Researcher: The target is a DUF6968 domain-containing protein from Alphaproteobacteria: MDDRFVIRRTFNVDGQKVGCRFSRPKAEGQSYFCRYEIEWPEGTSSRRVGGVDEVQALLLAMQTAHTDLLIAREHDGRQVTFDNRQSLGLPVANALRDWDPDNTF

The starting minibinder is: SEKERYKRRIKEELERHLALLKSAKKRAKKQGSEEAREHAKELAVLIEKAEKVIAEFEAEEEVTEEVEDRAFNKMQGILAGEDSFPFLQ

In silico complex, binder last:
């Protein structure tokens, strides 16, 4: 993996520390891509997210990582917190605003 | 085959995103407020779009990294509420 990870947050998932990291967005063709990785106990997930510029790619990657954490909470029954809070402090997808209603950054 | 397992794994991930939208709609309908009813109507439209993304993905004969990226970027745009977001080139 050639991505340069520059931004990190640690979540608590069922009492375990789970790292979430974001790459420096980089241009590829007509788009920019940001890779995020979530270091689940069962294995690190990794996905890249595109945007029209560096800012959008980063914001959408953060929003996508937030969605993955919500899926873990709602479908896998995991207890997911950040700094002992239910609100995860990442950009919430507008469609999913009810799943993190107290979200502050 | 390995290719079929890869495609199935990606489809399952897309379906988990769709399921979250469906659960959000169900929760909004139970709330009963005017705002919640409007949110449920928005979610119904987004669910249809997400189902179309999954159907288009299923129709792909070969799942490359580009095909996978395109499907998830479309799904992410749906969740953001911005259907016209640029997708992976």
């Amino acid at each position: 993996m050639d991505d340069r990870f520059v931004i990190r947050r640690t979540f608590n998932v069922d009492g375990q520390k789970v790292g979430c990291r974001f790459s420096r967005p980089k241009a590829e063709g007509q788009s920019y891509f940001c890779r995020y990785e979530i270091e689940w106990p069962e294995g690190t997930s990794s996905r890249r997210v595109g945007g029209v510029d560096e800012v959008q790619a980063l914001l959408l990657a953060m929003q996508t990582a937030h969605t993955d954490l919500l899926i873990a909470r709602e479908h896998d029954g995991r207890q997911v917190t950040f700094d002992n809070r239910q609100s995860l402090g990442l950009p919430v997808a507008n469609a999913l605003r009810d799943w993190d209603p107290d979200n502050t950054f | 085959s390995e290719k079929e397992r890869y495609k199935r794994r990606i489809k399952e991930e897309l379906e988990r995103h769709l399921a979250l939208l469906k659960s959000a709609k169900k929760r909004a309908k139970k709330q009963g407020s005017e705002e919640a009813r409007e949110h449920a109507k928005e979610l119904a439209v987004l669910i249809e779009k997400a189902e179309k993304v999954i159907a288009e993905f299923e129709a792909e004969e070969e799942v490359t990294e580009e095909v996978e990226d395109r499907a998830f970027n479309k799904m992410q745009g749906i969740l953001a509420g911005e259907d016209s977001f640029p997708f992976l080139q």

Modeller: All structures and binding outcomes here are predicted, not measured.

Researcher: Binder Leu46 in helix 2 grazes target Ala95. Leu79 in helix 3 touches target Thr67 and Leu96, with backbone hydrogen bonds to Asn94 and Ala95. What do Leu46Val and Leu79Ile do?

Modeller: This mutant ranks higher and becomes the baseline. Val46 has no stable contact and Ile79 keeps only target Leu96, while binder Glu68 and Asn73 gain contacts with target Arg47 and Arg48, respectively. The beta-branched pair may seat helix 3 better.

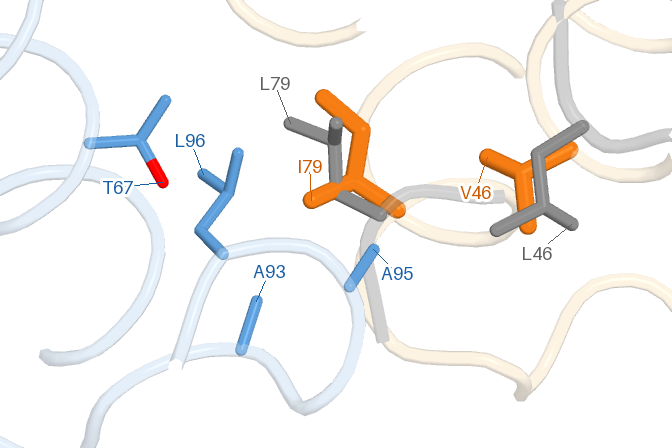
Leu79Ile and Leu46Val, old side chains gray and new orange, with target Thr67, Ala93, Ala95 and Leu96 in blue. Each close-up shows one of several predicted models, with close polar atoms joined by dashes; the discussion ignores those that don't recur across predictions.

Researcher: What about Leu21Phe and Phe87Arg? Leu21 in helix 1 brushes target Ala95 and Leu96, and loop residue Phe87 lies against target Gly50 and Gly51.

Modeller: The modelled interaction gets weaker. Phe21 reaches target Leu96, but Arg87 only skims target Val52. Glycines expose backbone that may suit a flat ring better than a charged chain.

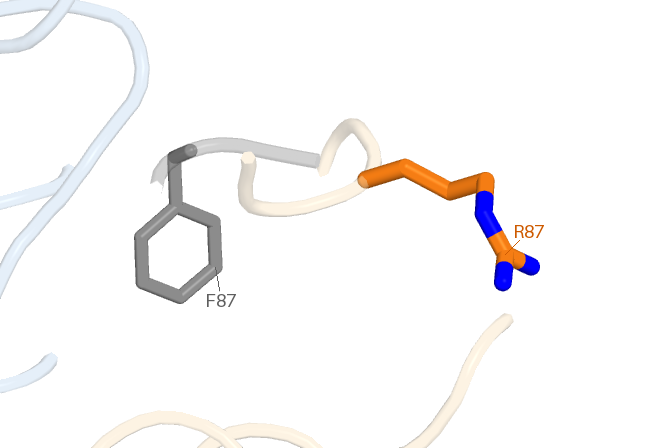
Phe87Arg, with the old binder overlaid on the new pose.

Researcher: In helix 3, Asp69 forms a salt bridge with target Arg48, and Ala80 grazes target Leu60, Gln63 and Ala93. How do Asp69Tyr and Ala80Val fare?

Modeller: They are predicted to diminish binding. Tyr69 meets target Phe33 and Arg48, and Val80 meets target Gln63. That packing apparently cannot replace the salt bridge and binder Asn73's two hydrogen bonds, which all disappear.

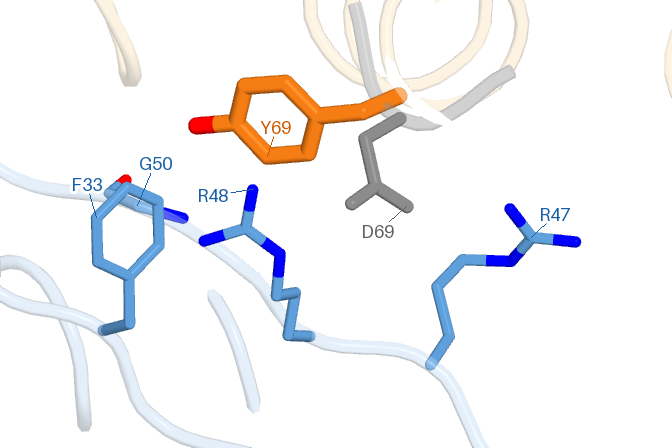
Asp69Tyr with target Phe33, Arg47, Arg48 and Gly50.

Researcher: And His39Gln with Phe72Glu? His39 in helix 2 touches target Ala95 and hydrogen-bonds to Arg97, while Phe72 in helix 3 rests on target Arg47 and Thr64.

Modeller: This mutant ranks far lower. Gln39 hardly reaches the target. Glu72 pairs with target Arg47, but binder Glu68 loses its own bridge there, so packing is probably sacrificed for no extra charge pairing.

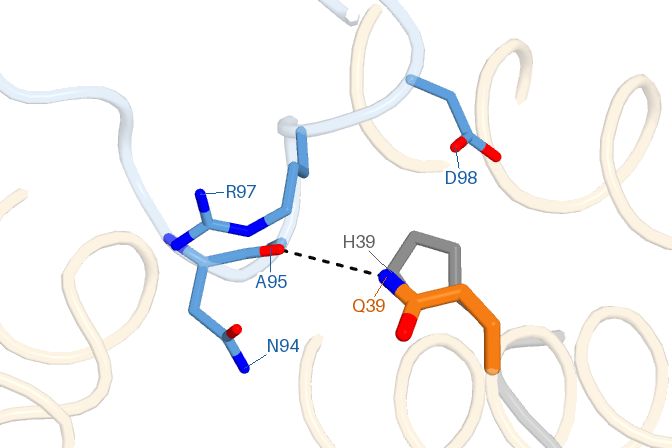
His39Gln with target Asn94, Ala95, Arg97 and Asp98.

Researcher: Suppose that histidine changes through His39Phe, alongside Gln76Met in helix 3, where glutamine hydrogen-bonds to target Thr64?

Modeller: The pair is predicted to be neutral, so the baseline stays. Phe39 contacts target Ala95, Arg97 and Asp98, and Met76 spans target Thr64 and Thr67. Each trades a hydrogen bond for packing, and their effects may cancel.

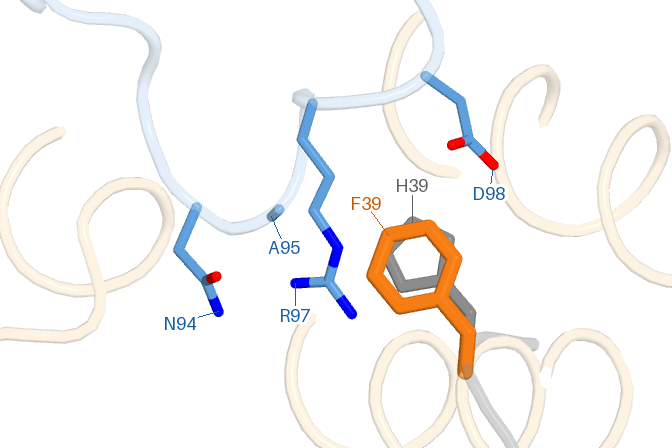
His39Phe beside target Ala95, Arg97 and Asp98.

Researcher: Ala24 in helix 1 sits against target Trp99. What happens with Ala24Gly, plus Phe72Val at the contact with target Arg47 and Thr64?

Modeller: This is expected to be a weaker binder. Gly24 scarcely touches the tryptophan, and Val72 keeps only the arginine. Both mutations remove nonpolar surface, and glycine may also loosen the helix.

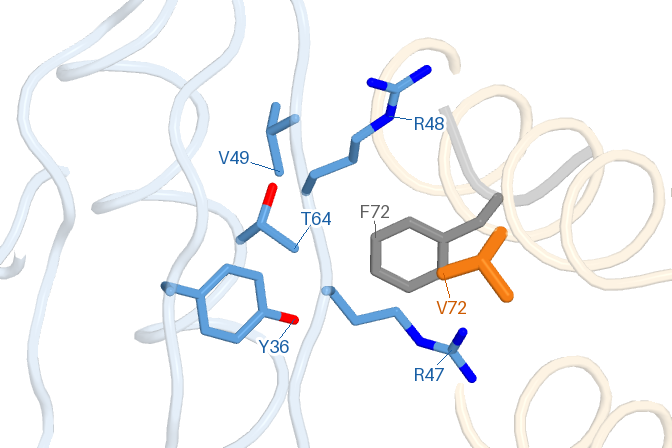
Phe72Val with target Arg47, Val49 and Thr64.

Researcher: Leu20 in helix 1 nestles among target Ile71, Glu74, His75, Leu96 and Trp99, and Glu42 in helix 2 pairs with target Arg97. What of Leu20Asn and Glu42Val?

Modeller: They are predicted to be deleterious. Asn20 hydrogen-bonds to target His75 and Trp99 but packs less widely, and Val42 loses the salt bridge. A polar amide probably suits this largely hydrophobic patch poorly, though either mutation could be responsible.

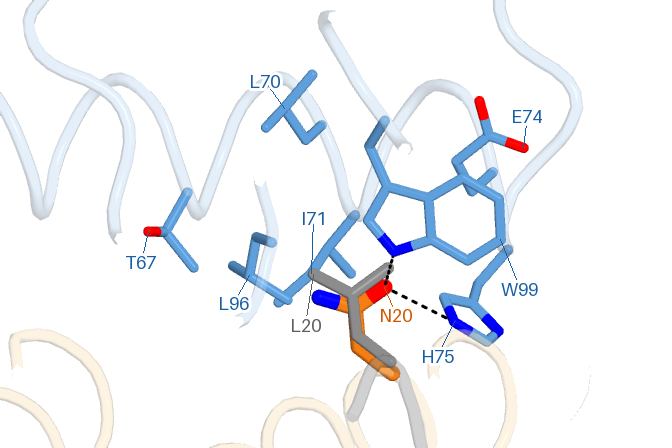
Leu20Asn among target Ile71, His75, Leu96 and Trp99.

Researcher: How about Leu21Ile and Ile79Thr? Both existing residues touch target Leu96, binder Leu21 only lightly.

Modeller: The mutant ranks lower. Ile21 stays peripheral, while Thr79 touches target Ala93 and Leu96 and makes a backbone hydrogen bond to Ala95. These contacts do not explain the drop.

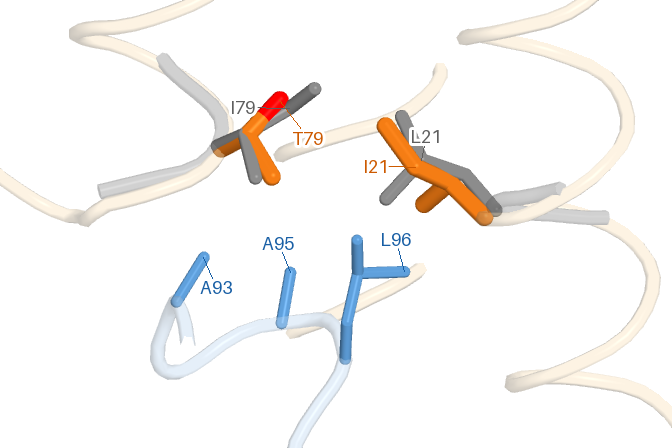
Ile79Thr and Leu21Ile with target Ala93, Ala95 and Leu96.

Researcher: Asn73 in helix 3 hydrogen-bonds to the backbone of target Arg48 and Gly50. What does Asn73Tyr do with Leu20Met, in the patch by target Trp99?

Modeller: Predicted binding diminishes. Met20 keeps leucine's contacts and adds target Leu70, whereas Tyr73 lies on target Gly50 without either hydrogen bond. Losing the short amide's grip on that strand is a plausible cause.

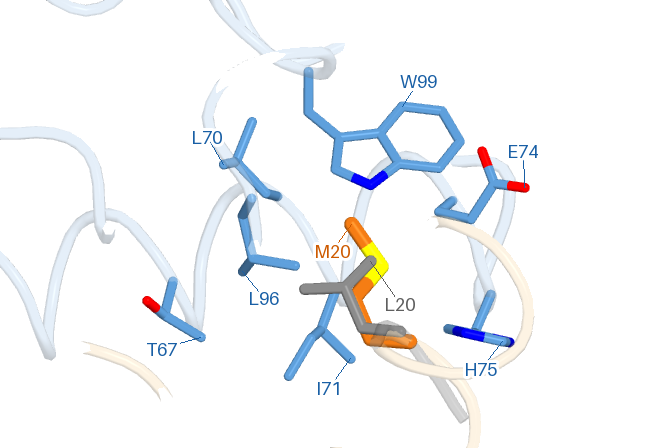
Leu20Met among target Leu70, Ile71, Leu96 and Trp99.

Researcher: What if Gln76Met, at the hydrogen bond to target Thr64, comes with Phe85Ser, which removes a loop ring resting on target Val52?

Modeller: The modelled interaction gets stronger, and both mutations join the baseline. Met76 covers target Thr64 and Thr67, Ser85 grazes target Gln56, and binder Val46 now meets target Ala95. Methionine may suit the threonines' methyl groups, but neither mutation is tested alone.

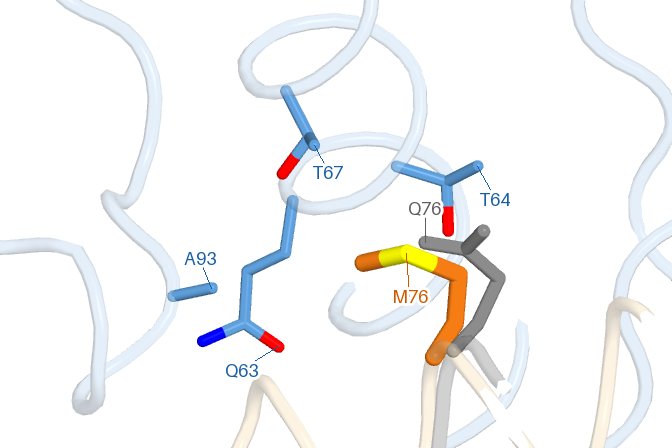
Gln76Met with target Gln63, Thr64, Thr67 and Ala93.

Researcher: Gly77 in helix 3 has no lasting contact, and loop residue Ser84 hydrogen-bonds to target Gln56. What comes of Gly77Ala and Ser84Asp?

Modeller: The mutant ranks about the same and is not kept. Ala77 just brushes target Leu60 and Asp84 preserves the hydrogen bond, so the interface seems little altered.

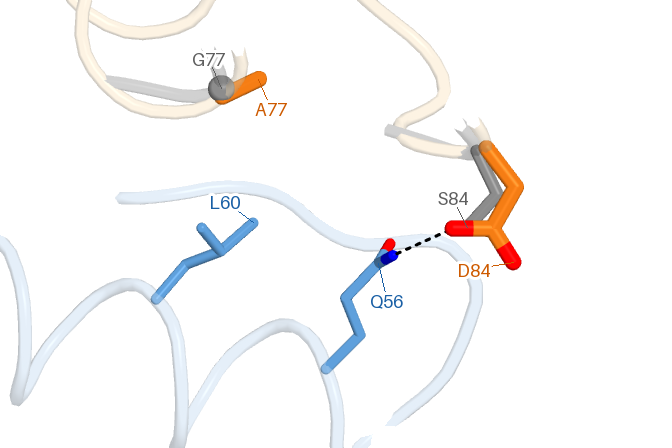
Ser84Asp and Gly77Ala with target Gln56 and Leu60.

Researcher: And His39Phe with Phe72Gln, where the histidine holds target Ala95 and Arg97 and the phenylalanine covers target Arg47?

Modeller: This is expected to be a much weaker binder. Phe39 adds target Asp98 but cannot hydrogen-bond to Arg97. Gln72 still touches target Arg47, yet binder Glu68 loses its salt bridge there. Disturbing both arginine sites may explain the large fall.

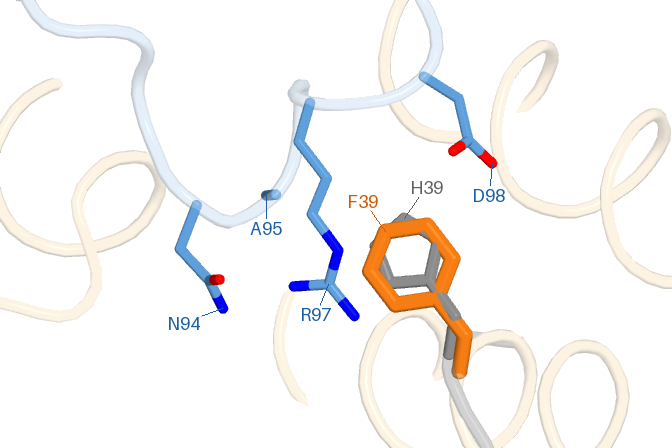
His39Phe near target Asn94, Ala95, Arg97 and Asp98.

Researcher: How does His39Phe fare with Ser84Asp, changing the hydrogen-bond partners of target Arg97 and Gln56?

Modeller: It ranks far lower. Asp84 keeps its bond, but target Arg97 loses both its hydrogen bond and its salt bridge to binder Glu42, although Phe39 still lies against it. That arginine appears to need polar partners.

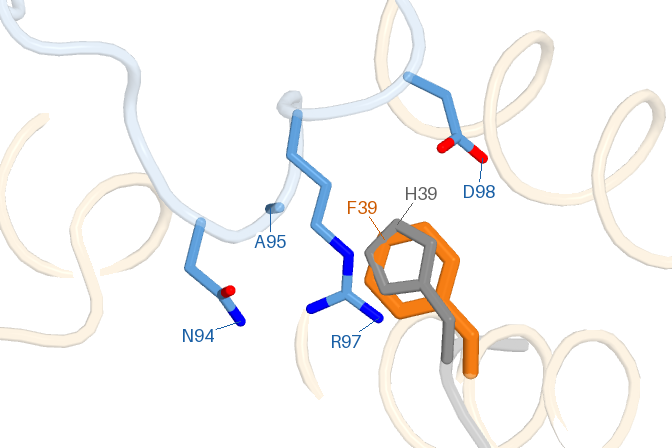
His39Phe with target Ala95 and Arg97.

Researcher: What about His39Phe at that same site, plus Arg37Lys in helix 2, where the binder's arginine has no consistent target contact?

Modeller: The pair is predicted to be deleterious. Lys37 also stays clear, while Phe39 again packs without the hydrogen bond. This points toward His39Phe as the cost, which Gln76Met may have offset earlier.

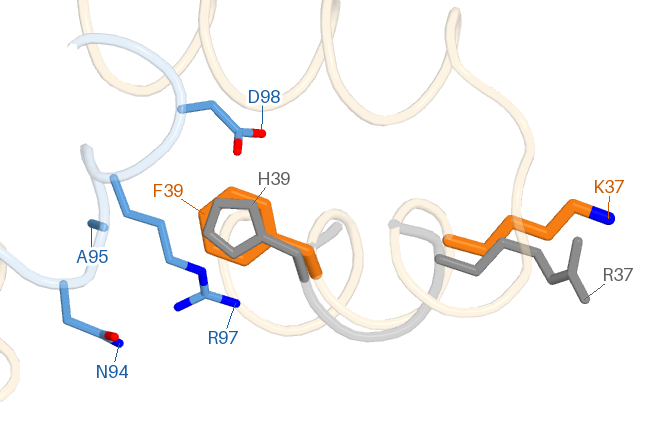
His39Phe and Arg37Lys with target Ala95, Arg97 and Asp98.

Researcher: Loop residue Glu82 hydrogen-bonds to target Gln56 and leans on Leu60. What does Glu82Ile do, with Phe72Ala replacing the ring on target Arg47?

Modeller: The modelled interaction weakens. Ile82 retains only target Leu60, and Ala72 still touches target Arg47 with much less surface to offer. The lost hydrogen bond and the lost ring could both matter.

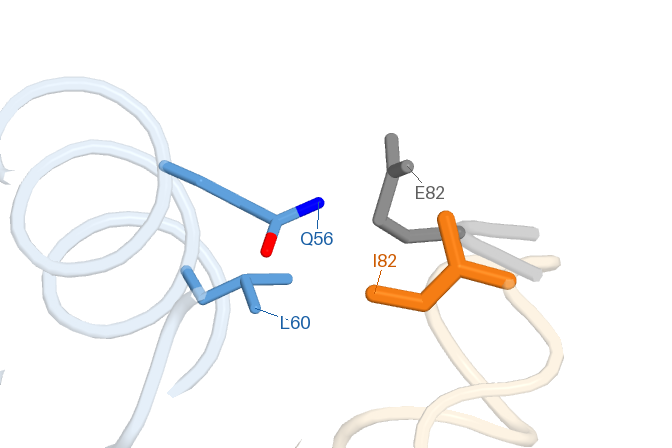
Glu82Ile with target Gln56 and Leu60.

Researcher: And Phe72Met with Glu82Met, starting from those same contacts?

Modeller: This mutant also ranks lower. Both methionines keep the packing partners, but the hydrogen bond from position 82 goes. Flexible nonpolar chains may be poor substitutes for a carboxylate or a flat ring.

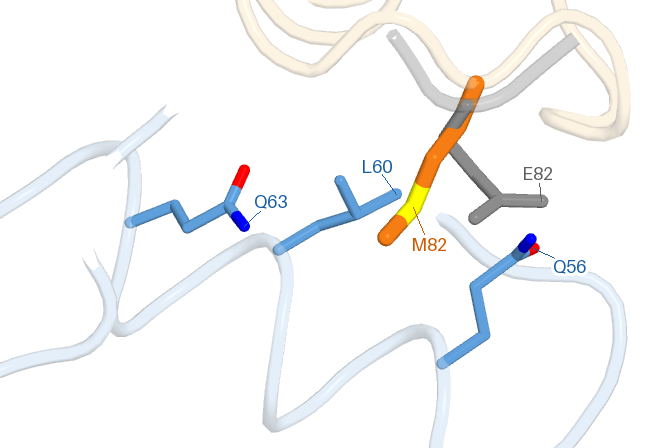
Glu82Met with target Gln56, Leu60 and Gln63.

Researcher: Ala28 in helix 1 skims target Asp98, and Glu42 bridges to target Arg97. What follows from Ala28Val and Glu42Lys?

Modeller: They are predicted to diminish binding. Val28 remains marginal, Lys42 finds no stable partner, and binder His39 leaves target Ala95 and Arg97 to hydrogen-bond with Asp98. Repulsion between lysine and arginine probably unsettles the site.

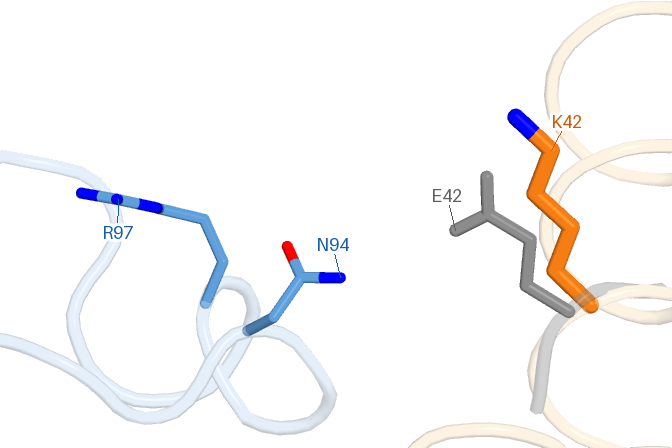
Glu42Lys with target Asn94 and Arg97.

Researcher: Which design is best overall?

Modeller: The baseline carrying Leu46Val, Gln76Met, Leu79Ile and Phe85Ser ranks far higher than the start, with a confidently predicted interface: SEKERYKRRIKEELERHLALLKSAKKRAKKQGSEEAREHAKELAVVIEKAEKVIAEFEAEEEVTEEVEDRAFNKMMGIIAGEDSSPFLQ

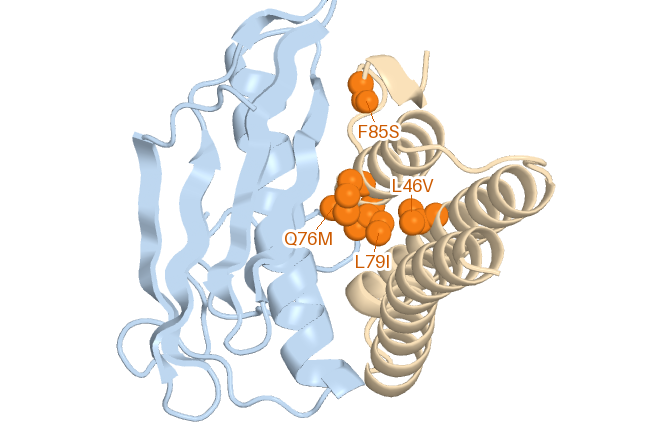
The final complex, target pale blue and binder pale orange, with mutated side chains as orange spheres.

Researcher: What does this target want from a binder?

Modeller: The predictions favor hydrophobic packing bordered by specific polar contacts, though paired mutations leave individual roles inferred. Binder Leu20, Ala24 and Ile79 supply nonpolar side chains around target Leu96 and Trp99, and Met76 covers target Thr64 and Thr67.

At target Arg97, they favor hydrogen-bonding His39 and acidic Glu42 on the binder. Along the target strand from Arg47 to Gly50, they favor aromatic Phe72, acidic Glu68 and Asp69, and the amide of Asn73. In the binder's loop, Phe87 offers a ring to target Gly50, while Glu82 and Ser84 hydrogen-bond to target Gln56.

The predictions argue against replacing His39 or Phe72, removing the acids at 42, 69 or 82, or making 20, 79 or 87 polar. Extra contacts alone are no guarantee of a higher rank.